User: The target is a eukaryotic BolA-like protein: MQAAIEQKLQALSPIHLEVKDFSDGCGKKFDVFIVSDVFDGKPLLERHRMVNSALSEEISEIHALTMKTWTRPQWNSFMKN

The starting antibody Fv, numbered sequentially along each chain, is: VH: QVQLQESGPGLVKPSETLSLTCTVSGFSVSGVSIHWVRQAPGKGLEWLGVIDGDGDTIYNTPFTSRLTISVDTSKNQFSLKLSSVTAADTAVYYCARESDTSLDHWGQGTLVTVSS VL: EIVLTQSPDFQSVTPKEKVTITCRASQSVYIMLHWYQQKPDQSPKLLIKHASTLESGIPSRFSGSGSGTDFTLTINSLEAEDAATYYCQQGIQLRLTFGQGTKLEIK

A model of the two together, with the target as the first chain:
Amino acid sequence: MQAAIEQKLQALSPIHLEVKDFSDGCGKKFDVFIVSDVFDGKPLLERHRMVNSALSEEISEIHALTMKTWTRPQWNSFMKN
Amino acid sequence: QVQLQESGPGLVKPSETLSLTCTVSGFSVSGVSIHWVRQAPGKGLEWLGVIDGDGDTIYNTPFTSRLTISVDTSKNQFSLKLSSVTAADTAVYYCARESDTSLDHWGQGTLVTVSS
Amino acid sequence: EIVLTQSPDFQSVTPKEKVTITCRASQSVYIMLHWYQQKPDQSPKLLIKHASTLESGIPSRFSGSGSGTDFTLTINSLEAEDAATYYCQQGIQLRLTFGQGTKLEIK
């Protein structure tokens, strides 16, 4: 499933993408870190909706999905620290 | 000119529903999120929830059973309803616009007192 | 839930002195930490966004630093008008949280 998530999230044109699998006996669990210019000017709730929509086929099988959805300025500011 | 203004009754009786409106101007309600934050007299800031222009919401966990936040895009208005109020709900209520995870514009706030 | 703990809760300060307020997060918020000033009977005002970026119109005596869990707001040469309560806020999660506030008073 991790590879399917990584492939589907290419639709958001990521400049950085990390998908971590921490699934256990309770089900499939993933953490997504995605940086993309498509998030520019969008509030956090909308960014999360964009990720969930890109994963529309996978989301019903995922027990827990956590995410960071950053813009390029946020990524650049973090990398300078 | 980005503006937000809260309005509603200043006095609400215990067990009734607190109802507030946030009227916005100077920006499109499409593609924005509005947060509701309250402050009890002499206390700190408490986040209540967020709504976007499509009406999707996230509520602070203690309020999930009592809180309803909604939007009317044709009127540039966001609404908050808090049911079954007690004296603990006495506070100044703010609406605020999100900009990239921060709250860059706030209304003036409106005091709601819960009293018999 | 991410808990933000500010220090100190209260500080009485002399004009022209340097003031430092800290905010500690219970888990990493990366740089998604913002600072607000609230004067008596006013709405909060955004001072610093993303740990260190000064909001437009805010005096340069205000600065912010930190990342991860430990953050600092600095007022370099306090003015009388800076008497206020200061709050930190995390924006890494959809559910926002605020620090408990730090009140500054003028001696």

All structures and binding effects here are computed, so experiments might show something different.

Heavy-chain S33 rests on target P43, and heavy-chain D56 forms a salt bridge with target R49. Is S33D+D56E predicted to bind more tightly or more loosely?

Model: Far more loosely, with no reliable pose. Added charge beside proline or an overlong acid may be responsible, but the effects cannot be separated.

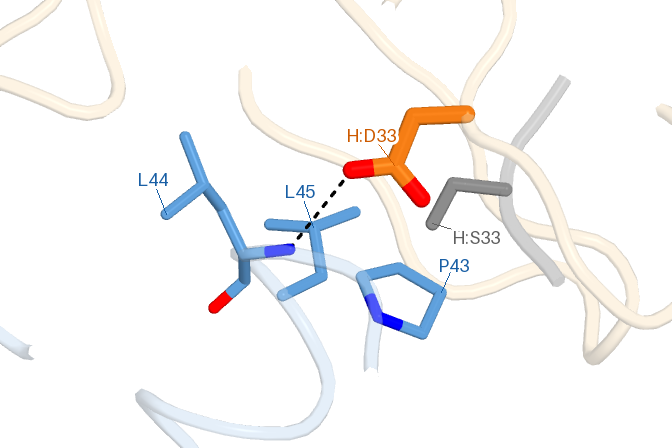
Heavy-chain S33D near target P43, L44 and L45, with the old side chain gray, the new one orange and target residues blue. Only one of the repeated predictions is pictured each time, with dashes for its possible hydrogen bonds; the text goes by what most predictions agree on, which may be fewer bonds.

User: Is heavy-chain V32Q+I58T with light-chain I31P+L94H harmful or helpful? Heavy-chain V32 and I58 graze target P43 and L45, respectively. Light-chain I31 meets target S77 and F78, and light-chain L94 meets target L44, L45 and H48.

Model: Very harmful in the prediction, which gives no dependable complex. Polar replacements may suit the target's leucines poorly, and proline could distort its loop.

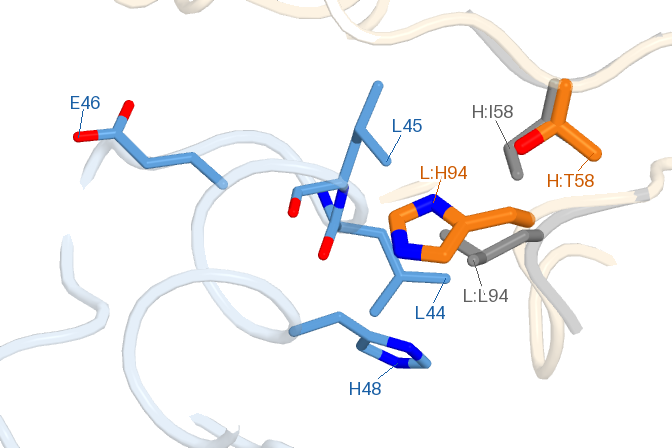
Light-chain L94H and heavy-chain I58T, overlaid on the parent pose, with target L44, L45, E46 and H48.

User: Light-chain Y30 lies against target K68, W70 and F78. Would Y30W strengthen predicted binding?

Model: No, it is expected to weaken greatly, and the pose becomes uncertain. The larger indole probably does not fit where tyrosine does.

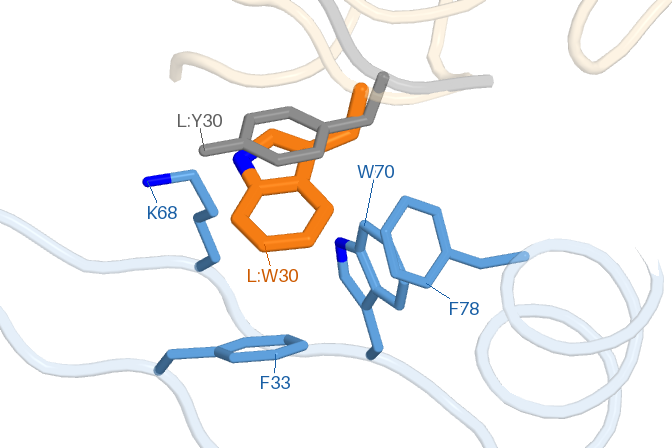
Light-chain Y30W with target F33, K68, W70 and F78.

User: Light-chain I92 contacts target K68. Is the I92E mutant modelled as tighter or looser?

Model: Tighter in the model, so it becomes the parent sequence. The glutamate only brushes target L44 and K68. An acid may suit the lysine's surroundings, although no salt bridge appears.

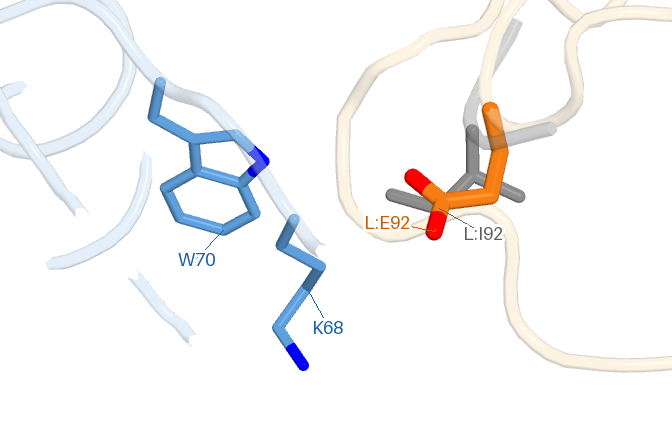
Light-chain I92E with target K68 and W70.

User: Light-chain L94 sits against target L44, L45 and H48. Does L94G harm or help the complex?

Model: It harms predicted binding severely. Glycine merely skims target L44, while light-chain I31 loses target F78 and light-chain M32 loses target W70. Heavy-chain V50 and I58 now meet target L45, and light-chain Q93 hydrogen-bonds to the backbone of target M67, but these gains apparently cannot replace leucine's hydrophobic packing.

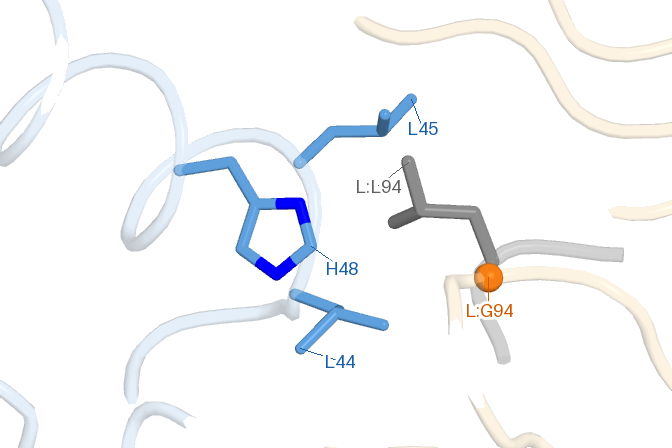
Light-chain L94G with target L44, L45 and H48.

User: Would heavy-chain D56N+E98D+T101R with light-chain I31V strengthen modelled binding? In the heavy chain, D56 pairs with target R49, E98 contacts target P43 and hydrogen-bonds to target L44's backbone, and T101 touches that same leucine. Light-chain I31 meets target Q74, S77 and F78.

Model: No, it is predicted to weaken sharply, leaving no credible pose. Possible causes include the lost charge pairing, an acid too short to reach the backbone, and a bulky arginine beside leucine.

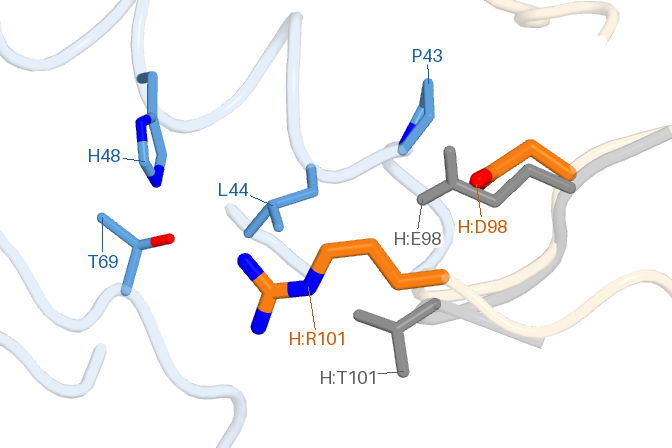
Heavy-chain T101R+E98D, overlaid on the parent pose, with target P43, L44, H48 and T69.

User: Heavy-chain S33 touches target P43, and heavy-chain D100 makes a salt bridge to target R47. Is S33Y+D100Q computed to be tighter or looser?

Model: Much looser by prediction, without a settled pose. Tyrosine may crowd the proline, and glutamine gives up the charge facing the arginine.

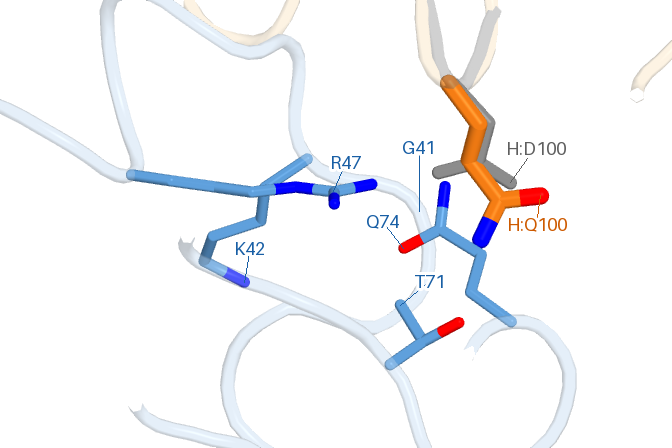
Heavy-chain D100Q, overlaid on the parent pose, with target G41, K42, R47, T71 and Q74.

User: Is heavy-chain S33A with light-chain R95Y harmful or helpful? The serine rests on target P43, while the arginine has no consistent target contact.

Model: Helpful in the model, and both mutations enter the parent sequence. Alanine stays on target P43, and tyrosine finds no lasting partner. Heavy-chain I58 replaces heavy-chain D52 against target L45. A small nonpolar group plausibly suits proline, though the tyrosine could contribute indirectly.

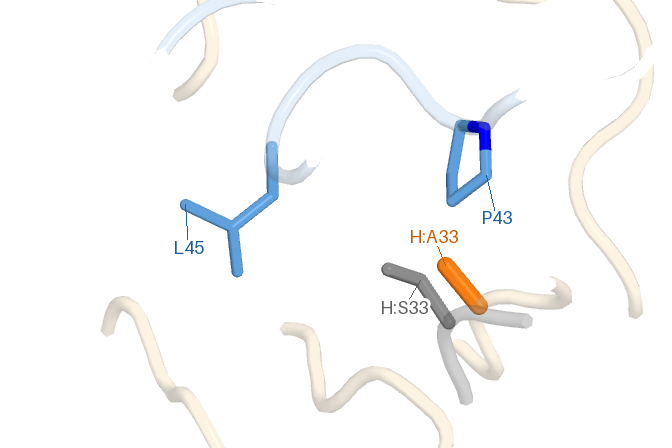
Heavy-chain S33A with target P43 and L45.

User: Heavy-chain D54 pairs with target R49, and light-chain M32 touches target W70 and Q74. With heavy-chain D54G and light-chain M32L, would predicted binding get stronger?

Model: No, it is expected to stay about the same, so neither is kept. Glycine loses the salt bridge, while leucine preserves methionine's contacts. Heavy-chain D100 gains hydrogen bonds to target T71 and Q74, which may offset the loss.

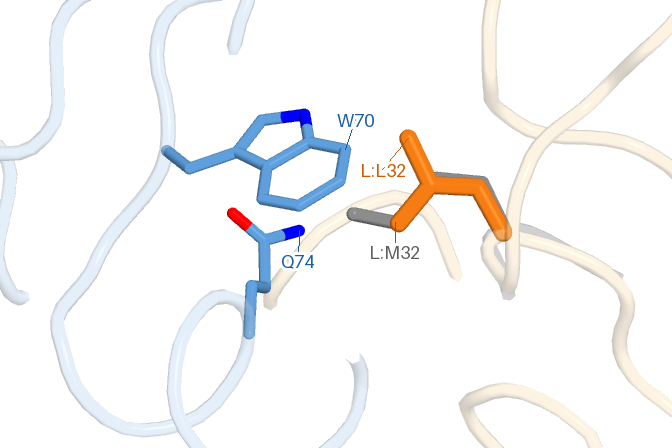
Light-chain M32L with target W70 and Q74.

User: Heavy-chain V32 grazes target P43, and light-chain E92 grazes target L44, K68 and W70. Is heavy-chain V32Y with light-chain E92T modelled as tighter or looser?

Model: Far looser in the model, with no trustworthy pose. Removing the acid near target K68 may matter, but such light contacts hardly explain so large a drop.

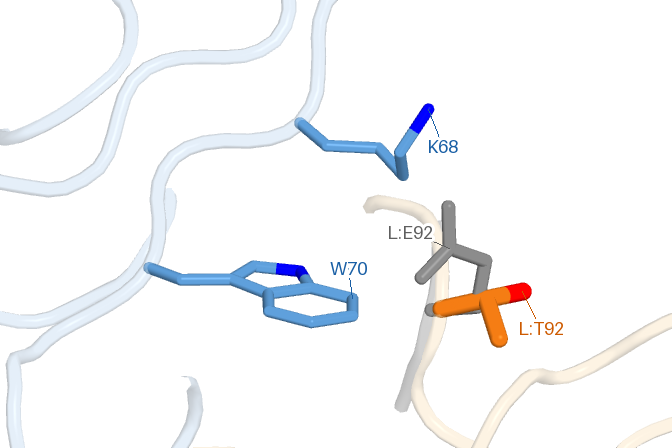
Light-chain E92T with target K68 and W70.

User: Light-chain Y95 makes no sustained target contact. Does Y95P harm or help?

Model: It is predicted to do great harm, and the binder's placement becomes uncertain. Proline may reshape the loop carrying light-chain L94, or the tyrosine ring may provide internal support.

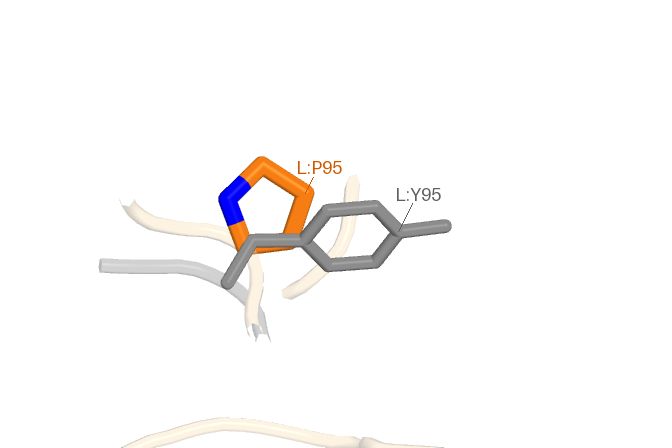
Light-chain Y95P, with no target residue close enough to draw.

User: Would heavy-chain D52Y+D100W with light-chain G91V+E92T strengthen computed binding? Heavy-chain D52 and D100 form salt bridges with target R49 and R47, respectively. Both light-chain residues skim target L44, and the glutamate also brushes target K68 and W70.

Model: No, predicted binding weakens drastically, and no clear pose emerges. Removing acids near basic target residues while adding bulk probably spoils both charge and shape matching.

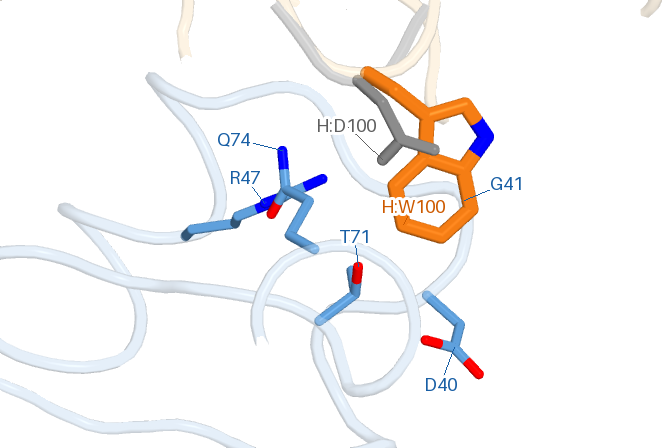
Heavy-chain D100W, overlaid on the parent pose, with target D40, G41, R47, T71 and Q74.

User: Is heavy-chain V29S+D54E with light-chain H50W+G91T predicted to be tighter or looser? Heavy-chain V29 has no regular target contact, and heavy-chain D54 pairs with target R49. Light-chain H50 touches and hydrogen-bonds to target Q74, while light-chain G91 grazes target L44.

Model: Tighter by prediction, and this mutant becomes the parent sequence. Tryptophan covers target P73 and Q74, and glutamate leans on target R49 without a salt bridge. Serine stays clear, and threonine still only grazes target L44. Heavy-chain D52 regains target L45, heavy-chain D100 hydrogen-bonds to target G41's backbone, and light-chain I31 loses target S77. The broader ring may help, though its effect is not isolated.

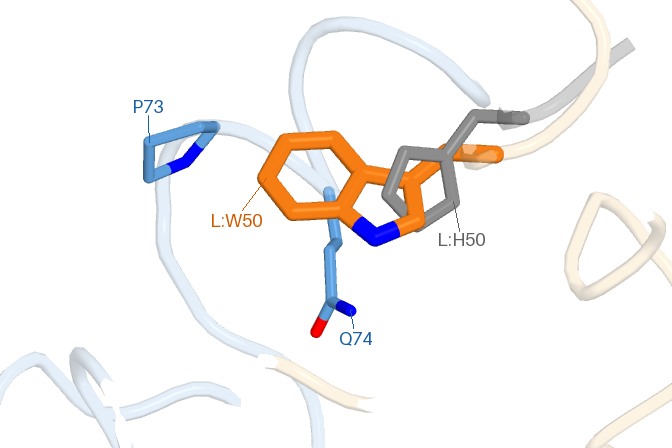
Light-chain H50W with target P73 and Q74.

User: Is heavy-chain S30T+G31S+V32Y+I58L harmful or helpful? In that chain, S30 has no stable target contact, G31 skims target G41, K42, P43 and E46, V32 brushes target P43, and I58 brushes target L45.

Model: Helpful in the prediction, so all are carried forward. These positions still touch the target lightly at most, suggesting an indirect benefit. Heavy-chain E54 gains a salt bridge to target R49, despite approaching the like-charged target E46. Heavy-chain D52 shifts from target L45 to P43, and heavy-chain D100 leaves target G41. Heavy-chain V32Y is tolerated here, which casts suspicion on light-chain E92T in their earlier pairing.

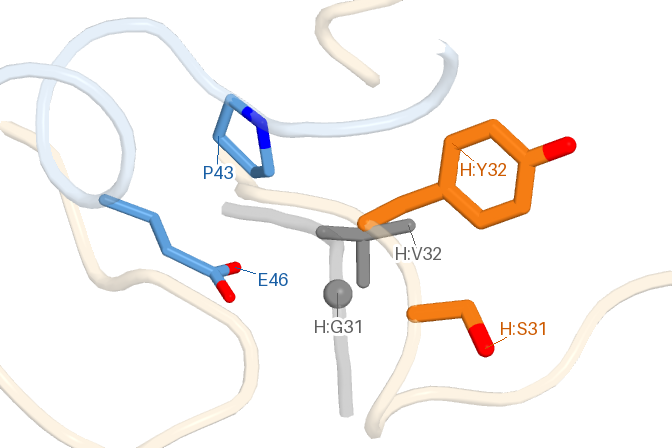
Heavy-chain G31S+V32Y with target P43 and E46.

User: Light-chain T91 only just reaches target L44. Would T91M strengthen modelled binding?

Model: No, it is expected to weaken instead. Methionine settles against target L44, and heavy-chain D100 pairs with target R47. However, heavy-chain T101 loses target L44 and its hydrogen bond to target Q74, and light-chain E92 slips off target K68. The longer side chain seems to displace useful neighbours.

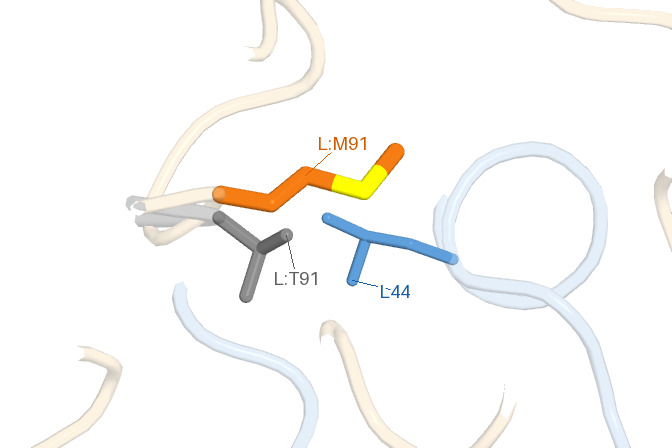
Light-chain T91M with target L44.

User: Light-chain I31 lies against target S77 and F78. Is I31F harmful or helpful?

Model: Harmful in the model. Phenylalanine keeps those contacts and adds target W70 and Q74, but heavy-chain T101 loses target L44. The ring may nudge the binder out of a better fit.

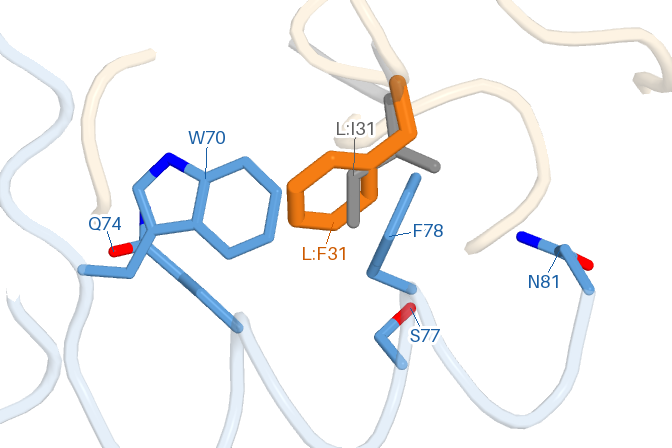
Light-chain I31F with target W70, Q74, S77, F78 and N81.

User: Which design comes out best overall?

Model: The one with heavy-chain V29S+S30T+G31S+V32Y+S33A+D54E+I58L and light-chain H50W+G91T+I92E+R95Y. It has a confidently modelled interface and is predicted to bind far better than the start: VH: QVQLQESGPGLVKPSETLSLTCTVSGFSSTSYAIHWVRQAPGKGLEWLGVIDGEGDTLYNTPFTSRLTISVDTSKNQFSLKLSSVTAADTAVYYCARESDTSLDHWGQGTLVTVSS VL: EIVLTQSPDFQSVTPKEKVTITCRASQSVYIMLHWYQQKPDQSPKLLIKWASTLESGIPSRFSGSGSGTDFTLTINSLEAEDAATYYCQQTEQLYLTFGQGTKLEIK

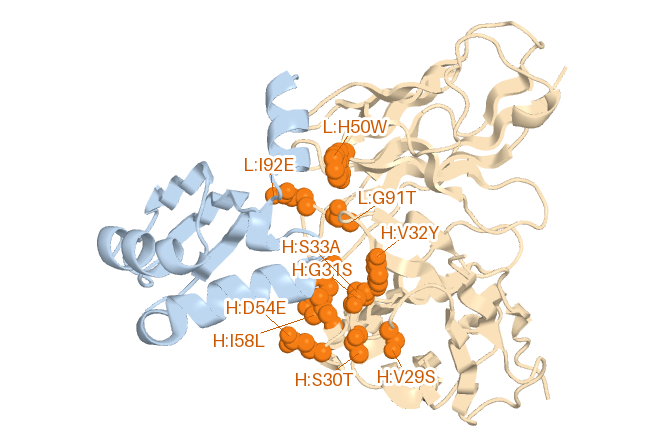
The final complex, with the target pale blue, the binder pale orange and side chains that differ from the start as orange spheres.

User: What does this target want from a binder?

Model: The predictions favor hydrophobic packing flanked by acids. In the light chain, that means leucine at 94 against target L44, L45 and H48, tyrosine at 30 against target K68, W70 and F78, and medium-sized nonpolar residues at 31 and 32. Glutamate is favored at light-chain 92 near target K68, and tryptophan at light-chain 50 appears to suit target P73 and Q74.

In the heavy chain, the predictions favor a small residue at 33 on target P43, E98 and T101 beside target L44, and acids at 52, 54 and 56 around target R49, though the acid at 54 seems dispensable.

They argue against extra bulk at light-chain 30 or 31, methionine at light-chain 91, glycine at light-chain 94 and proline at light-chain 95. A side chain that touches more of the target can still lower predicted affinity when other contacts are lost.